Side-chain choices for a minibinder against heme oxygenase

The starting design is an 89-residue minibinder that lies against a largely helical site on a heme oxygenase from Planctomycetota. All structures and outcomes here are model predictions, so experiments might show something different.

Target sequence: MTHQTQILDAPTSPGIMDRLKSETRSNHDQAEQNGFGMKVMNGGLTEDLYAQHLIAWRRMLAHLEQALRTSDSTLVAATWHEGLAKQPFLDRDLDQLRPGGSPLPPSVATAVQAFNHMVDSYAEEAPECLLGVLYVLEGSTMGGTVMKPRIAKQLGLEDDRGLHYYGCYGKEVGVRFKEFRARMGGSVDGSGTEESIIAAARSTFDRVGDVLRAISDE

Starting binder: SHEFGLFAFFLFVDDLFEDDEELDEFLGEVKDFVDEDPQAMAIIEAVYRGSNDEMPPQEFLERFLRAIEPEPAARALRRVVRRVLRARQ

This is the structural model for those sequences.
């Protein structure tokens, strides 16, 4: 039996999901510094700001999910599946809240374009980096489910009207995230792409923060 | 914050949950706590801001348990947290 030796007692290096957690903390904390999040937490959220948020997210996630769906990367193929798609929830919410569509203010649209350009660059040059982008958006579902009642109360939204994105996965958010974590670890650990994926997740928090600040600064 | 404001909080502790149903139970109790207690988000943020990347998940969750101890709305949440901490001893 192996004892206190260095042989097989514990891993000597963390896996991709542990590294993402620790190595993106500063970017995550910066992205949280925005007036939109403060309004969700403290009150003062308006239906217009919420709609802008959903419109921005629909454009971003539609773009990201198309890139994931069409990627030739074996790492992406091992991780991505249609059960992770968020665009259908955003479509349903916006059909309820903004039938016929609505424009974004120019500053918000510009920030969204920067996010989509980042996705295009990864898709063309380093498609495994799309997994760093996906990490950020998938991980947010745990916070989203907790904040859903607060949004509903502030906006008077009943019966999940306009809240399908925030209520995605229902009571299985945790199950879905642990499954996602296992897929990411299984595809990425030991692949040699870990640094690139972490850098992509850091950049994604920065681009998401830019969008949220643009919304709240309007 | 919003959908990202709790992301790092939950990532701090997600490895402590032995199965998928336990994590979802915890999320549901946090959701109920946030919905019922006006101080819940301030408490959660204070515990998170008092942490750092080197803090063990068990210590983080123990600090969270202490922070919610006085809150009447956290009774069910405290029970879940205590169960998780005991399973890791």
């Amino acid at each position: 039996m192996t004892h206190q030796t260095q042989i097989l007692d514990a891993p000597t290096s963390p896996g991709i999901m542990d590294r993402l957690k620790s190595e993106t903390r500063s970017n995550h904390d910066q992205a949280e510094q925005n007036g939109f999040g403060m309004k969700v937490m403290n009150g003062g959220l308006t239906e217009d700001l919420y709609a802008q948020h959903l419109i921005a997210w629909r454009r971003m996630l539609a773009h990201l999910e198309q890139a994931l769906r069409t990627s030739d990367s074996t790492l992406v193929a091992a991780t991505w599946h249609e059960g992770l798609a968020k665009q259908p929830f955003l479509d349903r919410d916006l059909d309820q809240l903004r039938p016929g569509g609505s424009p974004l203010p120019p500053s918000v649209a510009t920030a969204v374009q920067a996010f989509n350009h980042m996705v295009d660059s990864y898709a063309e040059e380093a498609p495994e980096c799309l997994l760093g982008v996906l990490y950020v958006l998938e991980g947010s579902t745990m916070g989203g489910t907790v904040m859903k009642p607060r949004i509903a109360k502030q906006l008077g939204l009943e019966d999940d009207r306009g809240l399908h994105y925030y209520g995605c996965y229902g009571k299985e958010v945790g199950v879905r995230f642990k499954e996602f974590r296992a897929r990411m670890g299984g595809s990425v650990d030991g692949s040699g792409t870990e640094e690139s994926i972490i850098a992509a997740a850091r950049s994604t928090f920065d681009r998401v923060g830019d969008v949220l600040r643009a919304i709240s600064d309007e | 914050s919003h959908e990202f404001g709790l992301f790092a909080f939950f990532l701090f502790v997600d490895d402590l949950f032995e199965d998928d149903e336990e994590l979802d139970e915890f999320l549901g109790e946090v959701k109920d706590f946030v919905d019922e207690d006006p101080q819940a988000m301030a408490i959660i943020e204070a515990v998170y801001r008092g942490s750092n990347d080197e803090m063990p998940p068990q210590e983080f969750l123990e600090r969270f348990l202490r922070a919610i101890e006085p809150e009447p709305a956290a009774r069910a949440l405290r029970r879940v947290v205590r169960r998780v901490l005991r399973a890791r001893q």

The binder's first helix supplies the hydrophobic centre of the interface, with Phe4 reaching target Trp57, Val208 and Leu212, and Phe7 resting against target Tyr135, Val136 and Phe205. On the second helix, Asp24 hydrogen bonds to the target backbone at Val173, Gly174 and Val175, while Val30, Lys31 and Val34 gather around target Val146. Binder Tyr48, Ser51 and Asp53 engage target Arg25. Each mutant is built on and compared with the best design so far, called the reference.

Should Asp24Tyr be adopted, the target is predicted to be held far more weakly. The aspartate meets the target backbone where a loop turns into a helix, a setting that suits a small carboxylate. The mutant cannot be placed reliably on the target, so its contacts are unknown, but a bulky ring probably cannot reproduce those hydrogen bonds.

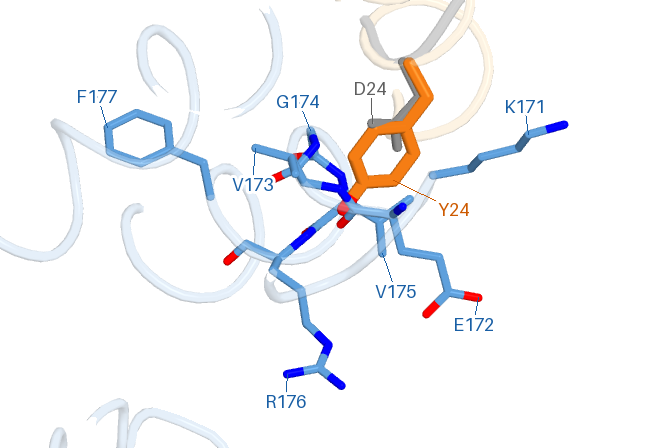
Asp24Tyr laid onto the earlier pose near target Val173, Gly174 and Val175, with the old side chain gray, the new one orange and target residues blue. Only one of the repeated predictions is pictured each time, with dashes for its possible hydrogen bonds; the discussion ignores those that don't recur across predictions.

The Ser1Thr and Phe7Glu pair seems to do next to nothing to predicted binding. Binder position 1 only grazes the target either way. Glu7 gives up the ring's contacts with target Tyr135, Val136 and Phe205, and sits against Ser140 and Gly143, near the like charge of Glu32. That looks costly, and the contacts do not explain why it is tolerated. Neither substitution is kept.

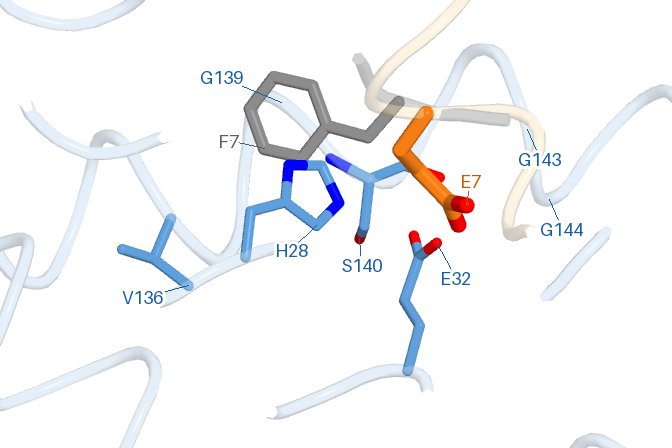
Phe7Glu with target Glu32, Val136, Ser140 and Gly143.

Carrying Phe7Ile and Asp24Ser, the binder is expected to be far weaker than the reference. No dependable bound arrangement emerges. Losing the aspartate's hold on the target backbone is a plausible cause, but its effect cannot be separated from that of the isoleucine.

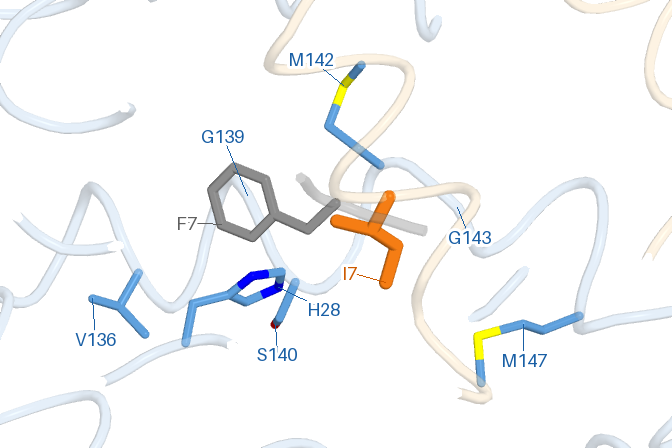
Phe7Ile with target Val136, Gly139, Ser140 and Met142.

With Leu27Ala in place, the modelled grip on the target is much weaker. Leu27, about a turn along the helix from Asp24, fits against target Met142 and Val173. The alanine mutant has no trustworthy placement, which suggests that a methyl group is too small to fill this hydrophobic space and support the second helix.

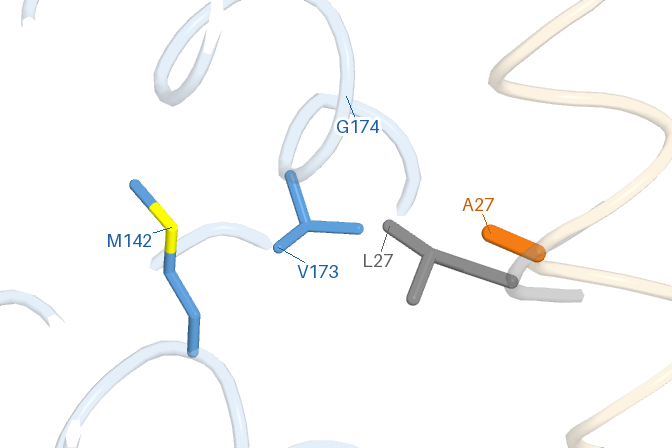
Leu27Ala with target Met142, Val173 and Gly174.

The Asp24Asn substitution seems to hurt predicted binding. Asparagine hydrogen bonds to the target backbone at Lys171 and Gly174, but no longer at Val173 or Val175, and binder Leu27 loses touch with target Met142 and Val173. The amide is similar in size to the carboxylate, but it removes the charge and replaces an acceptor with a donor, probably a poorer match for the start of a helix.

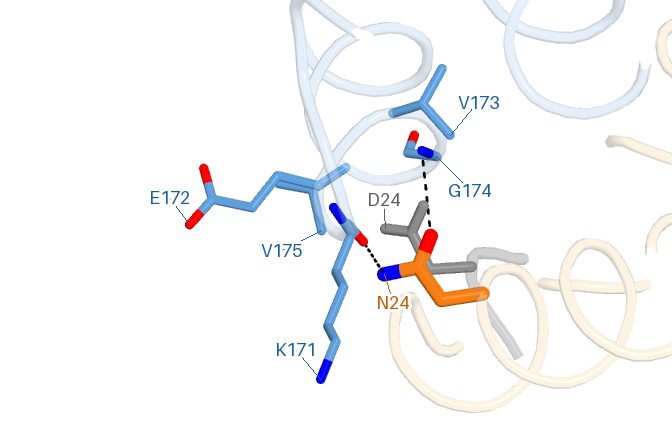
Asp24Asn beside the target stretch from Lys171 to Val175.

Carrying Phe12Gln, the binder is predicted to be stronger than the reference. Both side chains only brush target Lys21 and Arg25. Elsewhere, binder Phe7 shifts from target Val136 and Ser140 toward Met142 and Phe177. A polar amide may suit the charged surroundings of position 12 better than a ring does, although no new direct contact accounts for the gain. This mutant becomes the reference.

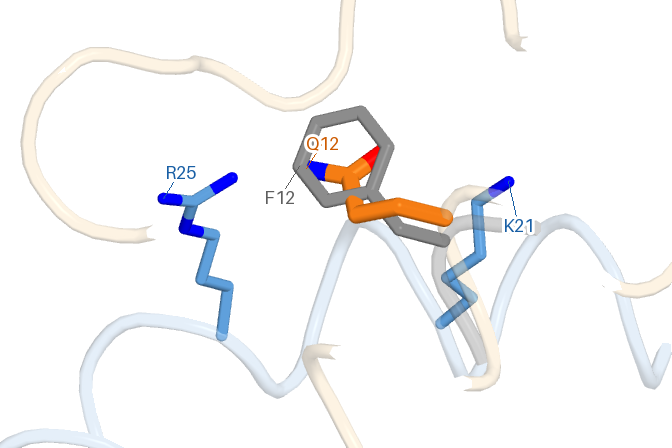
Phe12Gln with target Lys21 and Arg25.

Should Lys31Tyr be adopted, the target is expected to be held more weakly. Lysine lies along target Val146 and Pro149, whereas tyrosine meets Thr145 and Val146. The binder's N-terminal end gains contacts, but Phe10 leaves target Val146 and Asp14 loses its backbone hydrogen bond with target Lys178. The rigid ring may be nudging the binder out of its seat.

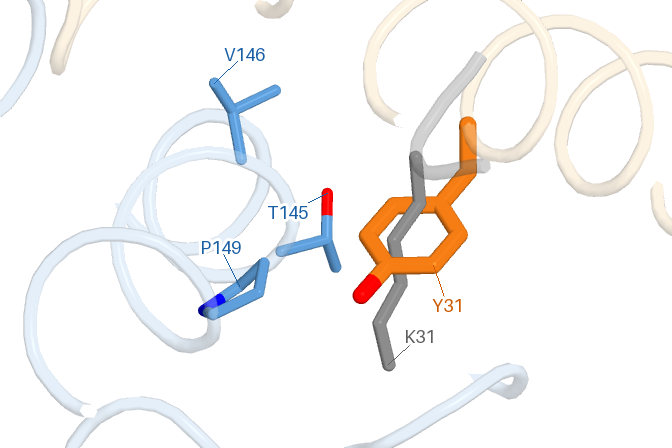
Lys31Tyr with target Thr145, Val146 and Pro149.

Asp24Asn, now made alongside the retained Gln12, seems to hurt badly in the predictions. The asparagine bonds only to the backbone of target Lys171, abandoning the stretch from Val173 to Val175. Binder Leu27 again loses target Val173, and Asp14 loses its backbone hydrogen bond with target Lys178. In both backgrounds, then, the amide appears a poor stand-in for the carboxylate.

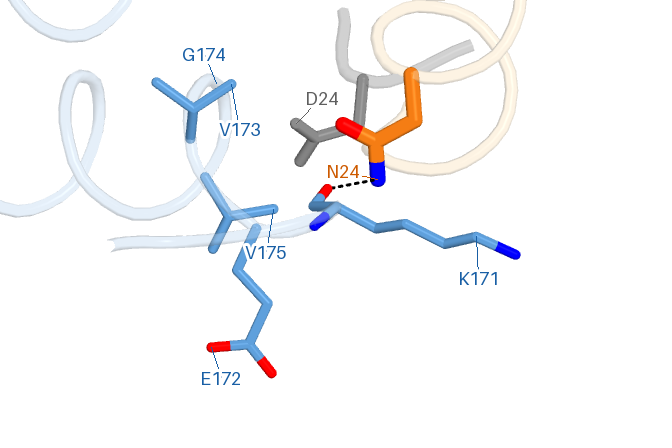
Asp24Asn with target Lys171, Val173, Gly174 and Val175.

With Leu6Tyr and Phe7Ser, the binder's computed affinity is little different from that of the reference. Tyr6 keeps the leucine's contacts with target Gly143 and Met147 but not Val146. Ser7 trades aromatic packing for hydrogen bonds to the target backbone at Gly139, Ser140 and Gly143, while binder Leu11 picks up target Met142. These gains may offset the missing ring, but neither substitution is tested alone, and neither is carried forward.

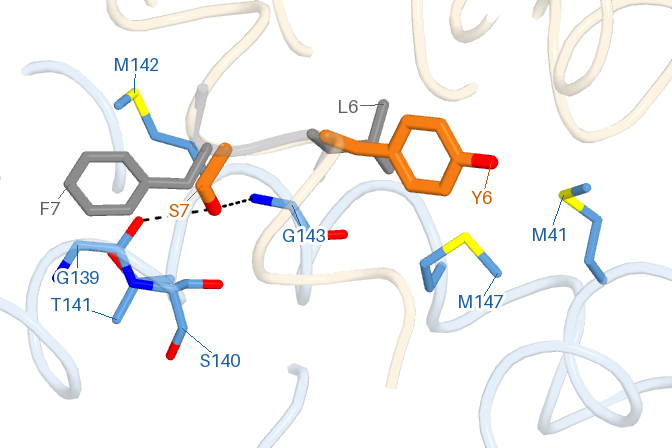
Leu6Tyr and Phe7Ser with target Gly139, Ser140, Gly143 and Met147.

If Phe7Trp goes in, the predicted hold on the target weakens. Tryptophan keeps target Tyr135 and Gly139, adds Val136, Ser140 and Phe205, and hydrogen bonds to the Gly139 backbone. However, it gives up target Met142 and Phe177, and binder Asp35 slips off target Pro149. Accommodating the larger ring may cost more than its new contacts return.

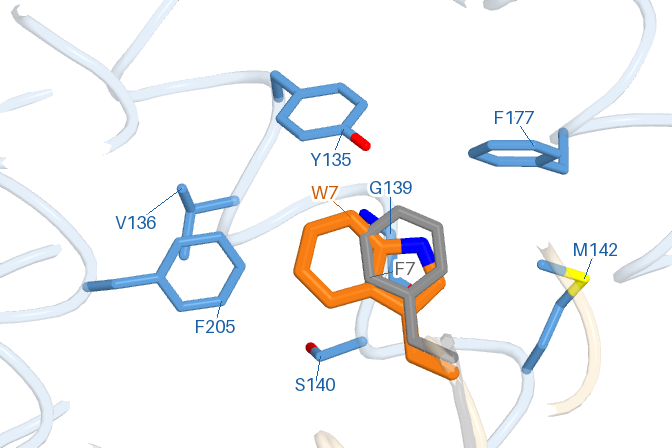
Phe7Trp with target Tyr135, Gly139, Met142, Phe177 and Phe205.

The His2Ile and Phe7Tyr combination seems to hurt modelled binding severely. Ile2 touches target Met41 and Met147 just as histidine does, and Tyr7 has the same partners as phenylalanine. Binder Val30 loses target Val146, but other contacts appear, so the size of the drop is unexplained. Burying an unpaired tyrosine hydroxyl is one possibility, though either substitution could be responsible.

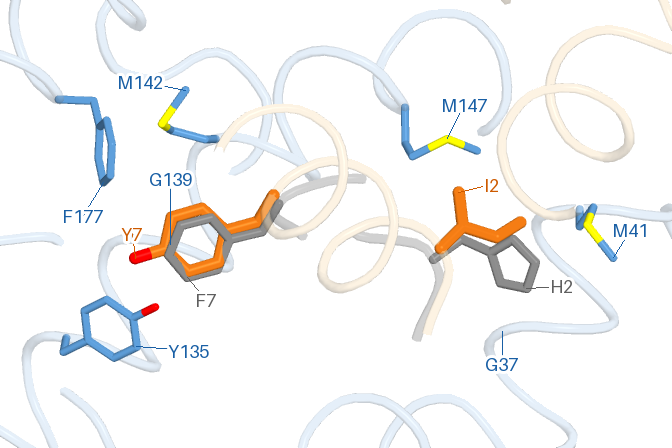
His2Ile and Phe7Tyr with target Met41, Tyr135, Met142, Met147 and Phe177.

Carrying Lys31Trp, the binder is predicted to be much weaker than the reference. The indole hydrogen bonds to target Thr145 and reaches Val173, but leaves the lysine's partners, Val146 and Pro149. As with tyrosine here, binder Phe10 loses target Val146 and Asp14 loses its backbone hydrogen bond with target Lys178. The repeated pattern suggests that an aromatic at position 31 disturbs the first helix too.

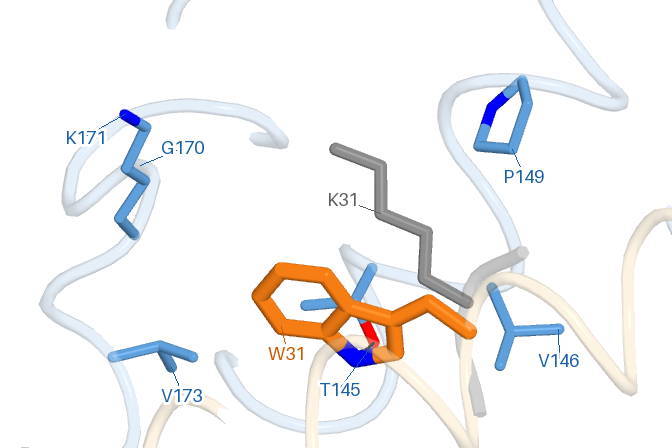
Lys31Trp with target Thr145, Val146, Pro149 and Val173.

Should Asp14Gln be adopted, the target is expected to be held about equally tightly. The aspartate's salt bridge with target Arg181 gives way to simple packing, and the backbone hydrogen bond with target Lys178 goes. Binder Asp20 forms a salt bridge with that lysine, perhaps compensating. A charge at position 14 looks dispensable, but the reference stays as it is.

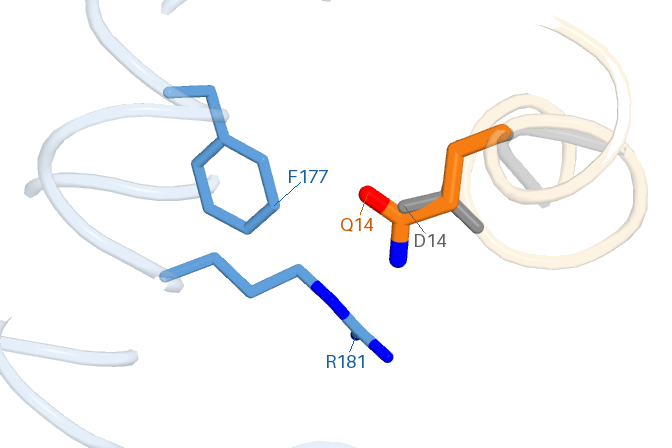
Asp14Gln with target Phe177 and Arg181.

The Asp20Gly substitution seems to help predicted binding greatly. Asp20, early in the second helix, leans on target Val175, while glycine makes hardly any contact. Binder Asp14 gains a salt bridge with target Lys178 and Lys31 reaches target Thr145, although Leu11 loses a backbone hydrogen bond with target Lys21. Removing the side chain may relieve crowding or let this acidic stretch of the binder settle more comfortably. Gly20 joins Gln12 in the reference.

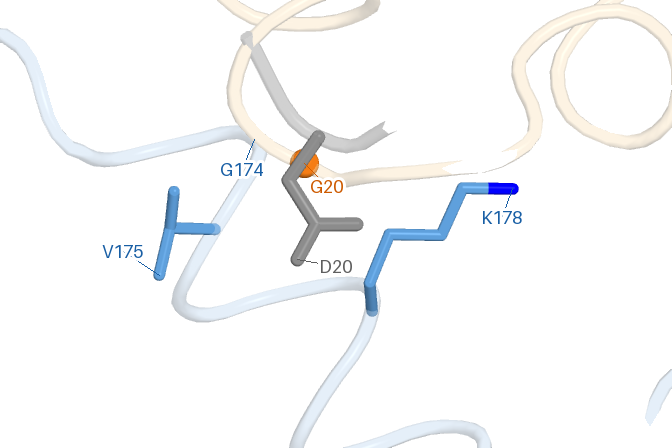
Asp20Gly with target Gly174, Val175 and Lys178.

Carrying Asp53Gln, the binder is computed to be much the same as the reference. This loop position stays against target Ser22 but loses its salt bridge with Arg25. The ion pair probably adds little, as is common where water competes for the charges. Asp53 stays.

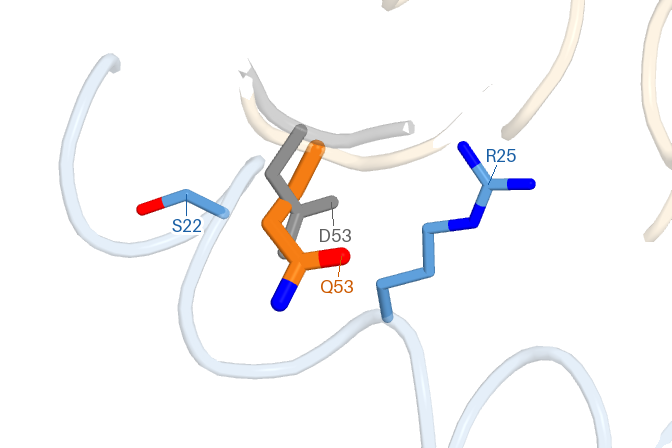
Asp53Gln with target Ser22 and Arg25.

If Ser1Tyr is introduced, the modelled hold on the target is about unchanged. Serine touches target Phe36 in the reference, whereas tyrosine rests on target Met41, a contact that binder His2 loses. This looks like an exchange of peripheral contacts with no net benefit, and it is not kept.

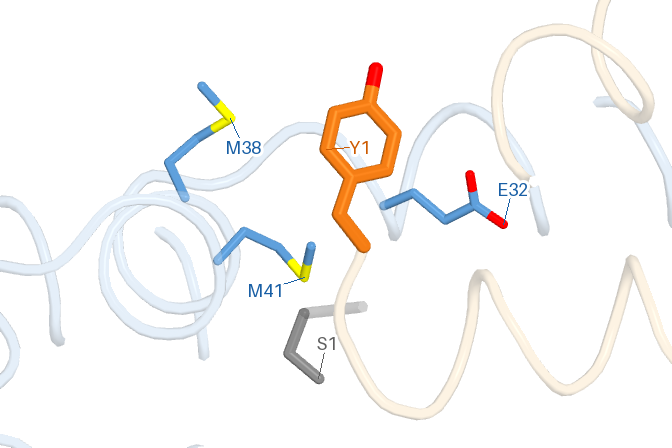
Ser1Tyr, with the old binder laid onto the new pose, near target Glu32, Met38 and Met41.

Together, His2Gly and Asp14Ile seem to help predicted binding. Gly2 largely lets go of target Met41. Ile14 replaces the salt bridges to target Lys178 and Arg181 with packing against Phe177 and Arg181, and keeps the backbone hydrogen bond with Lys178. Binder Phe7 also gains target Val136, Ser140 and Phe205. Nonpolar contact at position 14, a freer N-terminus, or both may seat the first helix better. Both substitutions are kept.

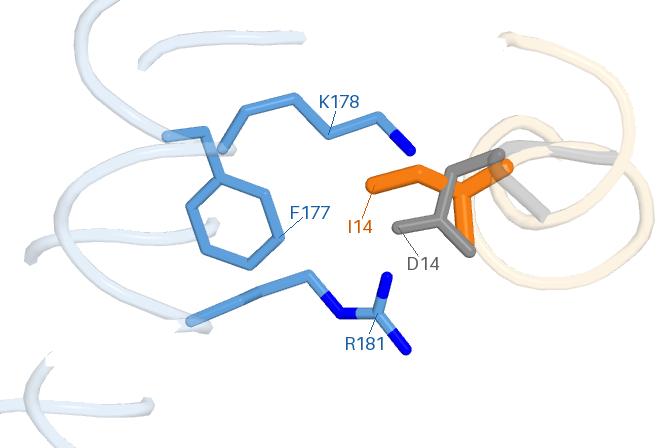
Asp14Ile with target Phe177, Lys178 and Arg181.

The best design of the series carries His2Gly, Phe12Gln, Asp14Ile and Asp20Gly. It is predicted to bind far better than the starting design, and its interface is modelled with confidence.

Final binder: SGEFGLFAFFLQVIDLFEDGEELDEFLGEVKDFVDEDPQAMAIIEAVYRGSNDEMPPQEFLERFLRAIEPEPAARALRRVVRRVLRARQ

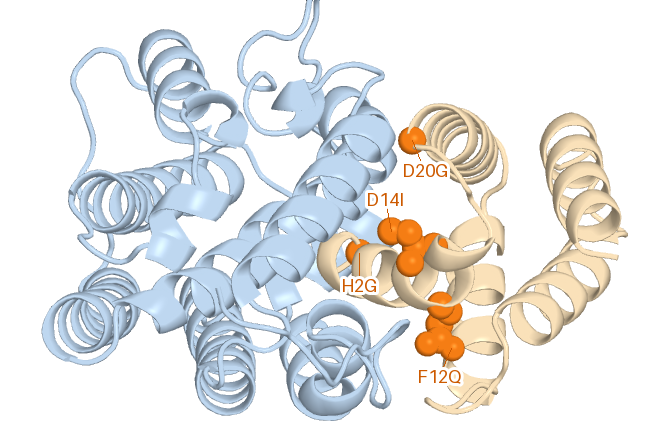
The whole final complex, with the target pale blue, the binder pale orange and the side chains that differ from the start as orange spheres.

For this target, the predictions favor a hydrophobic first helix backed by a closely fitted second helix. The clearest preferences on the binder are aspartate at 24, for the target backbone from Val173 to Val175, leucine at 27, for target Met142 and Val173, and a flexible lysine at 31, along target Val146 and Pro149. Binder Phe4 in its hydrophobic pocket and Tyr48 beside target Arg25 also look important, though neither is varied. Phenylalanine at 7 packs broadly, yet glutamate and serine are tolerated there in paired substitutions.

Around that core, the predictions favor glutamine at 12, glycine at 20, and isoleucine at 14 together with glycine at 2, while positions 1 and 53 appear more forgiving. They argue against replacing Asp24, even with asparagine, trimming Leu27 to alanine, or putting an aromatic at 31 or tryptophan at 7, and against pairing Tyr7 with Ile2.